# Mutations in a helical minibinder against a GYD domain protein

The target is a GYD domain-containing protein from the Terrabacteria group.

Target sequence: MLGIGTTIAAEVVQLPKYAVIGGYTSEAWAKMLDNPGDRATAVRKVAEAVGAKLEQFYWSFGDDDYLAIFDAPDDITAGAISVAVGSSGTLRNLRTIKLITQEEGKKVLEKAKAAKAAYAPPGSREAVGVR

Starting binder sequence: SPADAGLPVAERNARFQQRIKDVAGKLIQTLREQMAKHPGEDRAYLKRLLAIAKRLMKRVKAAIPSQLKELERLVASAVKDILFFMMAKAAEAQ

Here is the predicted structure of the unmutated complex.
């Protein structure tokens, strides 16, 4: 109900969100033993340089080492962050994932109803043109 | 590594293997230094990590090229564990 009863204002637009997930190379980890630094600050500066905003940066246990969440205006901006950090040679298995809200997920599911109704799975009688 | 661009595959693999060995060696040395500083349950944890690191070093030395990417990941994971241990101990000392 926020905004009801105010002047006609532009609808609040949420920026798209992206997650960057991956790990560091063994060499990068070894260098961080000597000089851990502040990875969140380094990543924040990269985001700000291209008009994006670091929302959260996490270290993670398991096969991946980091998870960074960004607000970015478009795929080009998110891609620029990924290329800039990925080109350093210190990261491994870097993936960039566009996130969608639960509300957007509902819209995806509504569209999926039509797609599902039209799809013939591999190996079905419909797929080979024989019923 | 970018420094390896243009090298024959065998040479790139040999250099990659050597870099993993160097990191594993640094890992082992760091673990021994930390064990000397930390008694009790901390030392037991570090001793387990050291056993893992020594086994990883043997595997890296005997590795064929197809194994190098996974071994690099495992060595990186072990370095991450010791770094997180050291960071936690630094925070406790404050």
């Amino acid at each position: 109900m926020l905004g009801i009863g105010t002047t006609i204002a532009a609808e609040v637009v949420q920026l798209p969100k992206y997650a960057v997930i991956g790990g560091y190379t063994s060499e990068a980890w070894a260098k961080m033993l000597d000089n851990p630094g502040d990875r969140a600050t380094a990543v924040r500066k990269v985001a700000e340089a291209v008009g994006a905003k670091l929302e959260q940066f996490y270290w993670s246990f398991g096969d991946d080492d980091y998870l960074a969440i960004f607000d970015a205006p478009d795929d080009i901006t998110a891609g620029a962050i990924s290329v800039a950090v990925g080109s350093s040679g210190t990261l491994r298995n870097l993936r960039t994932i566009k996130l969608i809200t639960q509300e957007e997920g509902k819209k995806v599911l509504e569209k999926a109803k039509a797609a599902k109704a039209a799809y013939a799975p591999p190996g079905s009688r419909e797929a080979v043109g024989v019923r | 590594s970018p420094a390896d661009a243009g090298l024959p595959v065998a040479e790139r693999n040999a250099r990659f293997q050597q870099r993993i060995k160097d990191v594993a060696g640094k890992l082992i040395q760091t673990l021994r230094e930390q064990m000397a500083k930390h008694p009790g349950e901390d030392r037991a944890y570090l001793k387990r990590l050291l056993a893992i690191a020594k086994r990883l070093m043997k595997r890296v030395k005997a590795a064929i090229p197809s194994q190098l990417k996974e071994l690099e990941r495992l060595v990186a994971s072990a370095v991450k564990d010791i770094l997180f241990f050291m960071m936690a101990k630094a925070a406790e000392a404050q």

The site includes a target helix with a polar end, at Ser26 and Glu27, and a hydrophobic face formed by Trp29, Ala30, Met32 and Leu33. Nearby on the target lie the aromatic Trp59 and Phe61 and an acidic stretch from Asp63 to Asp65. The 94-residue binder meets this surface with its first and third helices.

All structures and effects on binding described here are computed, not measured. Each design mutates the working design, meaning the best binder so far, and is compared with it.

## Leucine at 19, methionine at 80

Leucine in place of Arg19, with methionine in place of Lys80, is predicted to diminish binding. In the starting binder, Arg19 on helix 1 forms a salt bridge with target Glu27. Lys80 on helix 3 lies against target Trp29, pairs with Asp65 and hydrogen-bonds to the backbone of Ser60 and Asp64. Neither replacement can make those polar contacts, but the variant has no reliable modelled placement, and either mutation could be responsible.

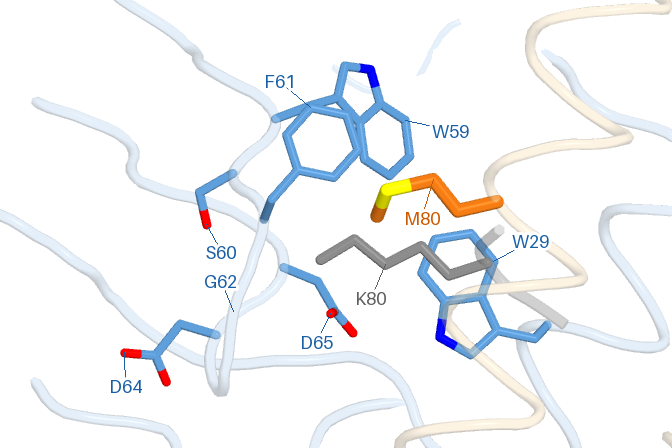
Methionine (orange) in place of Lys80 (gray), with target residues including Trp29 and Asp65 in blue. Only one of the repeated predictions is pictured each time, with dashes for its possible hydrogen bonds; the description keeps to bonds found in a majority of the models.

## Phenylalanine at 80

With phenylalanine in place of Lys80, the modelled interaction gets weaker. The bound arrangement is uncertain. A ring could in principle rest against target Trp29, but it offers no charge to Asp65 and no hydrogen bonds to the neighbouring backbone.

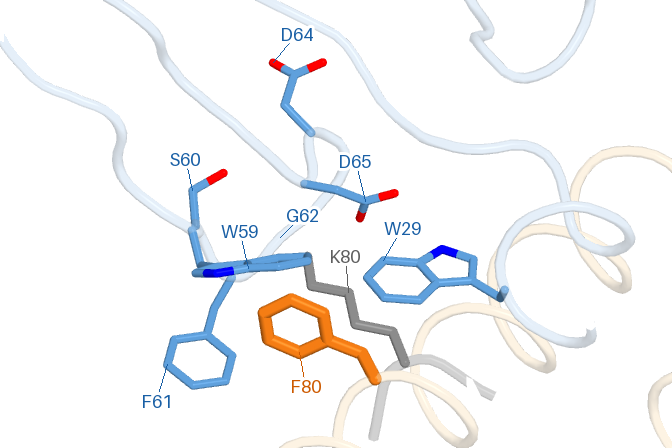
Phenylalanine in place of Lys80, near target Trp29, Trp59 and Asp65.

## Histidine at 19, glutamine at 80

Histidine in place of Arg19 and glutamine in place of Lys80 make a poorer predicted binder. Both are polar, yet glutamine is neutral and histidine usually is, so the salt bridges to target Glu27 and Asp65 are probably lost. No dependable structure confirms this, and the two effects cannot be separated.

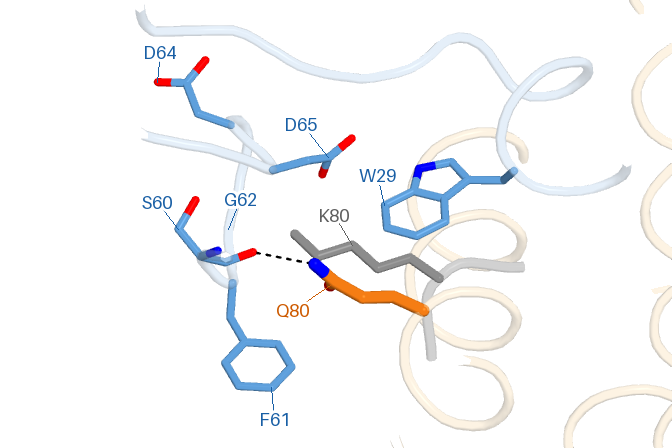
Glutamine in place of Lys80, near target Ser60, Asp64 and Asp65.

## Methionine at 76

Methionine in place of Ala76 leaves predicted binding about the same. On helix 3, alanine touches only target Ser26, while methionine also reaches Trp29 and Arg92, and binder Lys26 gains packing. However, binder Glu72 loses its hydrogen bond to the target backbone, Arg73 its salt bridge to target Asp63, and Ile82 its contact with target Leu33. The gains and losses seem to cancel, and alanine stays.

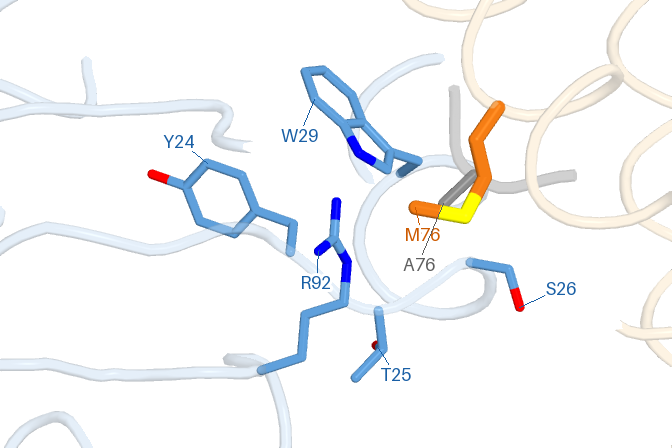
Methionine in place of Ala76, near target Ser26, Trp29 and Arg92.

## Serine at 72

Serine in place of Glu72 is predicted to destabilize the complex. This helix 3 glutamate hydrogen-bonds to both the backbone and the side chain of target Ser26. A short, neutral serine may be unable to do both, although its contacts cannot be read with confidence.

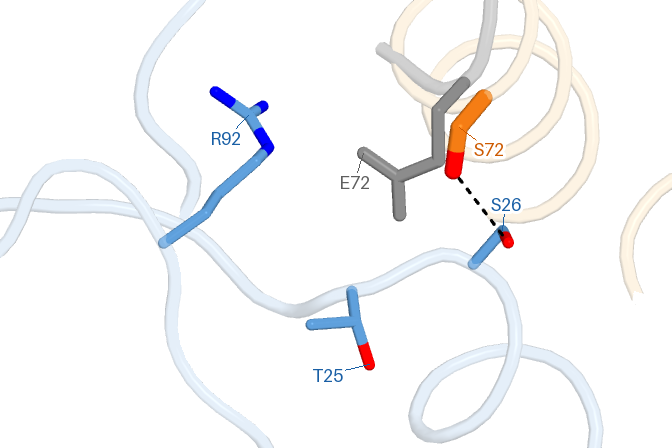
Serine in place of Glu72, near target Thr25, Ser26 and Arg92.

## Lysine at 19, histidine at 72

Combining lysine in place of Arg19 with histidine in place of Glu72 weakens the modelled interaction. Lysine retains a positive charge for target Glu27, whereas histidine removes the carboxylate that holds target Ser26. That makes position 72 the likelier cause, but the mutations come together and the binder's placement is unresolved.

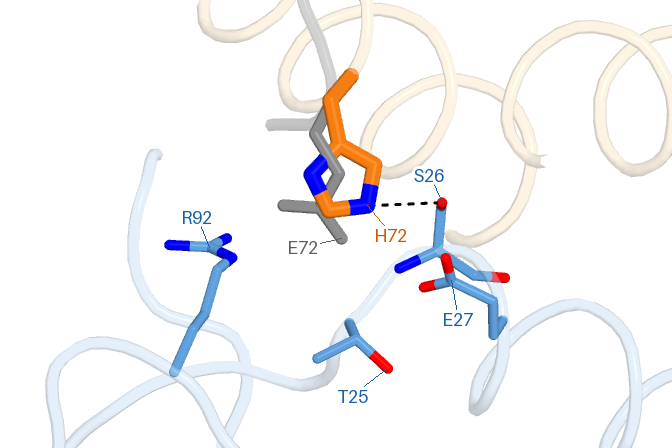
Histidine in place of Glu72, near target Ser26, Glu27 and Arg92.

## Glycine at 72, glutamate at 83

The design with glycine in place of Glu72 and glutamate in place of Leu83 is a poorer predicted binder. It yields no trustworthy bound structure, but chemistry suggests two costs. Glycine has no side chain to offer target Ser26. Glutamate puts a charge where the helix 3 leucine sits among target Trp29, Met32 and Leu33, and stripping water from a charge is expensive.

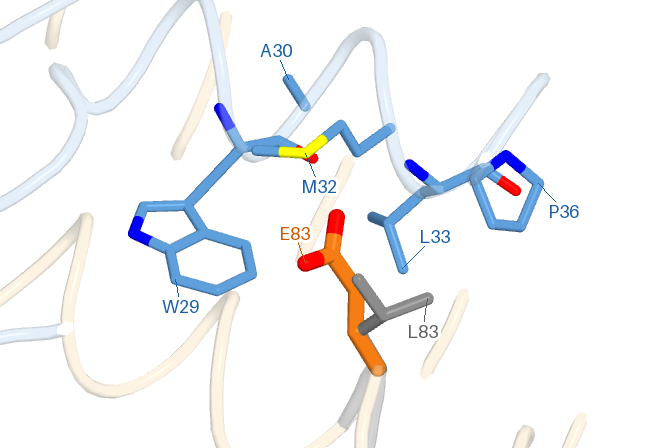
Glutamate in place of Leu83, overlaid on the working design's pose, near target Trp29, Met32 and Leu33.

## Aspartate at 72

Aspartate in place of Glu72 is predicted to boost binding greatly. It keeps the hydrogen bonds to the backbone and side chain of target Ser26. Glutamate's packing against that serine disappears, and binder Val75 now rests there. Being one methylene shorter, aspartate may let the helix settle closer, and it has less flexibility to lose on binding. The Asp72 variant becomes the working design.

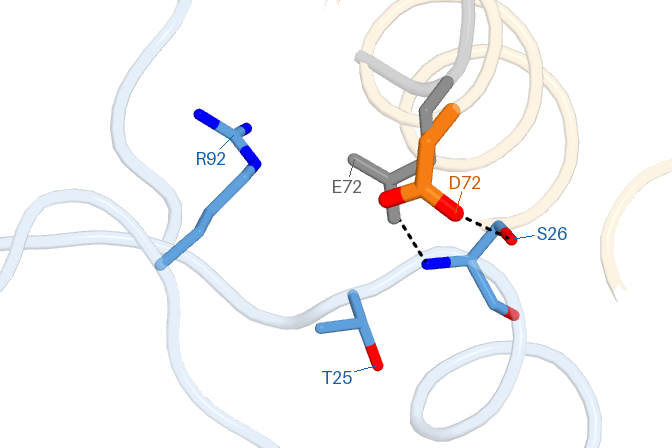
Aspartate in place of Glu72, near target Thr25, Ser26 and Arg92.

## Tryptophan at 80

With tryptophan in place of Lys80, the modelled interaction gets much weaker. No convincing bound arrangement emerges. The bulky ring cannot pair with target Asp65, and it probably fits badly where the slender lysine reaches the backbone of Ser60 and Asp64.

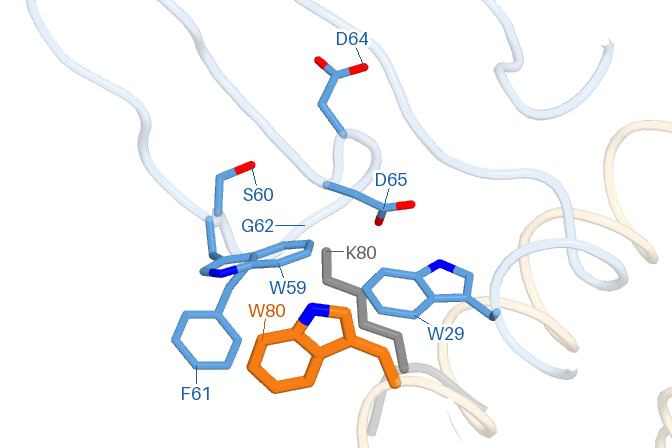
Tryptophan in place of Lys80, near target Trp29, Ser60 and Asp65.

## Alanine at 23, glutamine at 87

Alanine in place of Val23, together with glutamine in place of Met87, is predicted to stabilize the complex. On helix 1, valine touches target Ser26, Glu27 and Ala30, while alanine keeps only Ser26. On helix 3, Met87 has no steady partner, and glutamine just grazes target Pro36.

The gains appear elsewhere: binder Pro2, Arg19 and Thr30 pick up packing against target Ser88, Glu27 and Leu33, respectively. A smaller residue at 23 may let helix 1 seat better, though neither mutation is tested alone. Both are carried forward.

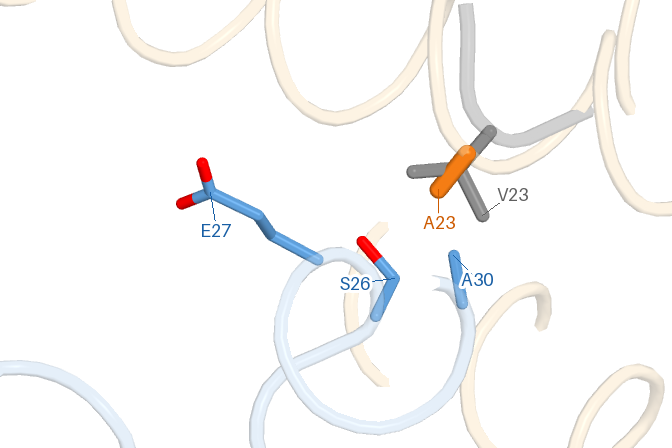
Alanine in place of Val23, near target Ser26, Glu27 and Ala30.

## Phenylalanine at 83

Phenylalanine in place of Leu83 gives a better predicted binder. The ring keeps leucine's contacts with target Trp29, Met32 and Leu33 and extends to Pro36, while binder Ile82 gains contact with target Leu33. The broader side chain appears to cover this hydrophobic patch more fully. Phe83 joins the working design.

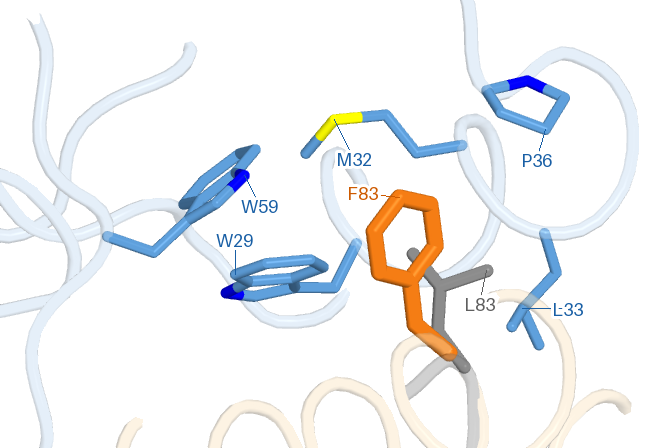
Phenylalanine in place of Leu83, near target Trp29, Met32, Leu33 and Pro36.

## Serine at 72, replacing aspartate

Serine in place of Asp72 is predicted to diminish binding. The hydrogen bonds to target Ser26 give way to a glancing contact, and binder Arg73 no longer leans on target Arg92. Serine has now fared worse than both acidic residues, which suggests that the carboxylate matters and shortness alone is not enough.

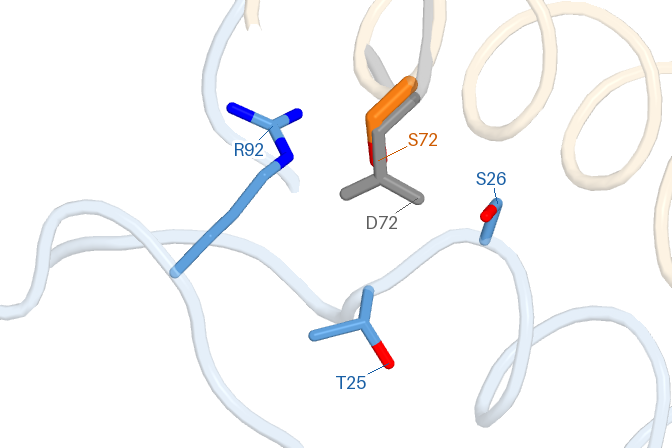
Serine in place of Asp72, near target Thr25, Ser26 and Arg92.

## Methionine at 83, glutamine at 84

Methionine in place of Phe83 and glutamine in place of Phe84 make a far poorer predicted binder. Met83 reaches the same target residues as the ring it replaces. Next to it on helix 3, Phe84 lies against target Trp29 and Trp59, whereas glutamine merely brushes Phe61. Lost aromatic packing is the likeliest explanation, though methionine may contribute too.

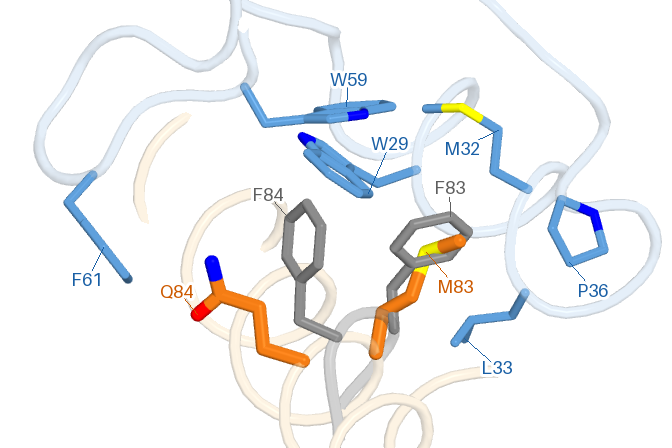
Methionine and glutamine in place of Phe83 and Phe84, near target Trp29, Trp59 and Phe61.

## Tyrosine at 75, methionine at 84

Tyrosine in place of Val75, with methionine in place of Phe84, is predicted to destabilize the complex severely. Despite its bulk, the helix 3 tyrosine still touches only target Ser26. Methionine meets target Trp59 and Phe61 but misses Trp29. Binder Phe83 gains target Trp59, while binder Pro2, Arg19 and Thr30 all lose packing. Crowding at 75, the missing ring at 84, or both may shift the binder.

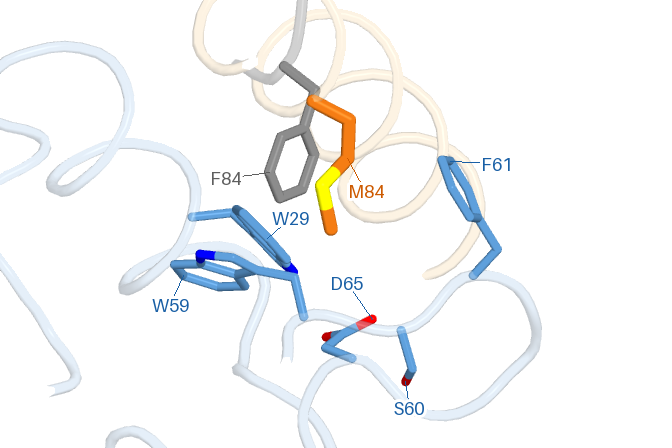
Methionine in place of Phe84, near target Trp29, Trp59 and Phe61.

## Tryptophan at 23

Tryptophan in place of Ala23 weakens the modelled interaction. It reaches beyond target Ser26 to Glu27, Ala30 and Lys31, but binder Arg19 and Arg73 lose packing against target Glu27 and Asp63. A large residue here may prop the binder away from its best fit, even while touching more of the target itself.

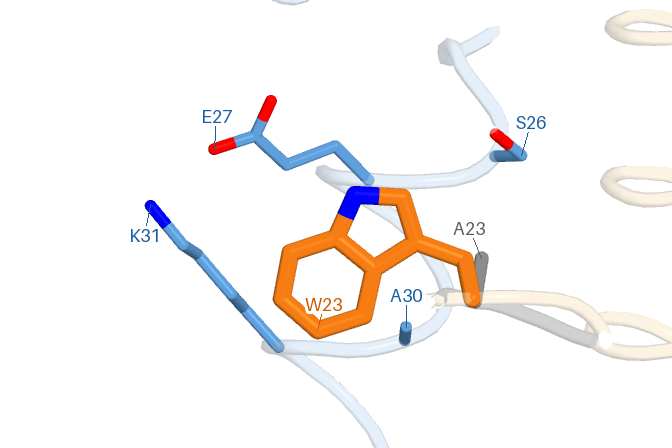
Tryptophan in place of Ala23, near target Ser26, Glu27, Ala30 and Lys31.

## Serine at 23

With serine in place of Ala23, predicted binding is essentially unchanged. Serine adds hydrogen bonds to target Ser26 and the backbone of Glu27, while binder Arg73 loses packing against target Asp63. The new bonds may only repay the cost of taking the hydroxyl out of water. The working design keeps alanine.

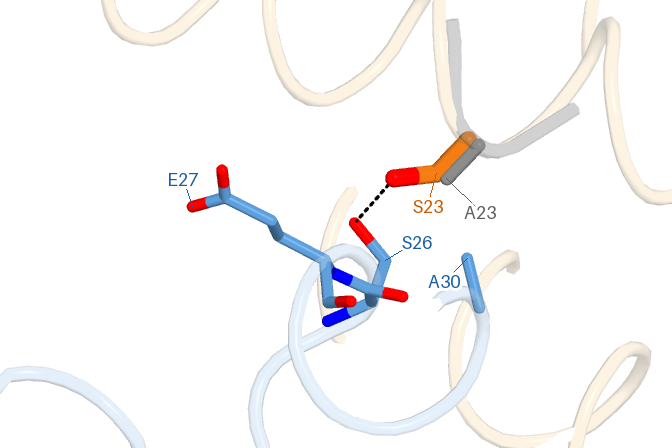
Serine in place of Ala23, near target Ser26, Glu27 and Ala30.

## Methionine at 30, isoleucine at 80

Methionine in place of Thr30 and isoleucine in place of Lys80 are predicted to diminish binding sharply. On helix 1, methionine touches target Leu33 just as threonine does. Isoleucine keeps contact with target Trp29 but loses the Asp65 salt bridge and the backbone bonds to Ser60 and Asp64. Given the single mutations at 80, losing lysine's charged tip is probably the main cost.

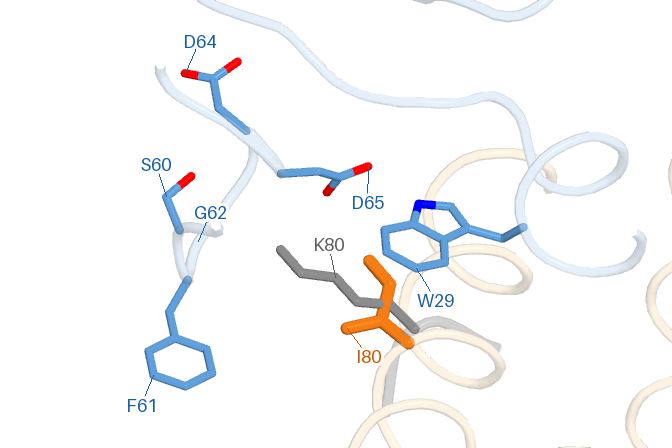
Isoleucine in place of Lys80, near target Trp29, Ser60, Asp64 and Asp65.

## Glycine at 39

Glycine in place of Pro39 makes no appreciable difference to predicted binding. The position lies in a binder loop, and neither residue makes lasting contact with the target, so any added flexibility seems to matter little. Proline is retained.

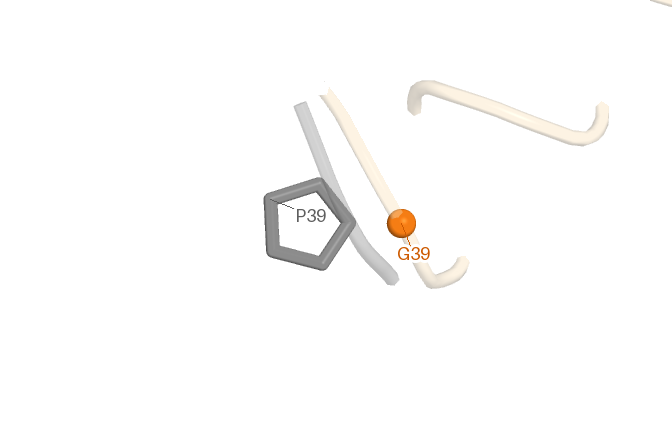
Glycine in place of Pro39, with no target residue close enough to show.

## The best design and what this target wants

The best design carries Ala23, Asp72, Phe83 and Gln87, and is a far better predicted binder than the start, with a confidently modelled interface.

Final binder sequence: SPADAGLPVAERNARFQQRIKDAAGKLIQTLREQMAKHPGEDRAYLKRLLAIAKRLMKRVKAAIPSQLKELDRLVASAVKDIFFFMQAKAAEAQ

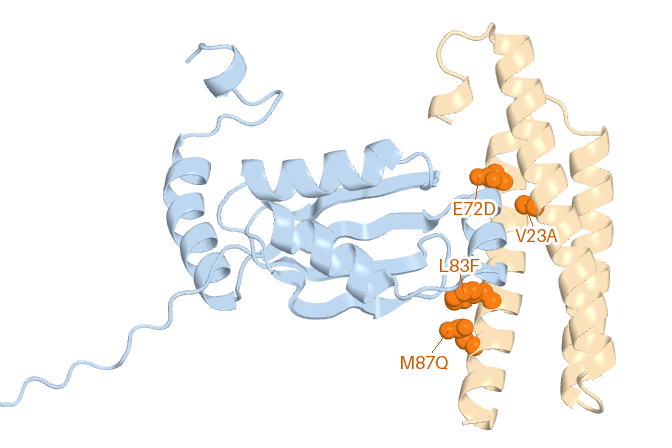
The final complex, with the target pale blue, the binder pale orange and the mutated side chains as orange spheres.

The predictions favor a helix 3 that combines polar anchors with hydrophobic packing. Position 72 does best with aspartate, whose short carboxylate side chain holds target Ser26. Position 80 calls for lysine, which lies along target Trp29 and brings a positive charge to Asp65 and the nearby backbone. Phenylalanines are favored at 83 and 84, the first covering target Trp29, Met32, Leu33 and Pro36, the second meeting Trp29 and Trp59. Binder Val79 and Ile82 extend this nonpolar surface.

On helix 1, the predictions favor a small residue at 23, alanine or serine. Binder Arg19 and Lys26 pair with target Glu27 and Asp34, although no design isolates their contributions.

The changes to avoid, by these predictions, are replacing Lys80, removing the carboxylate at 72 and adding bulk at 23. Paired mutations also argue, less directly, against a negative charge at 83 and against giving up the ring at 84.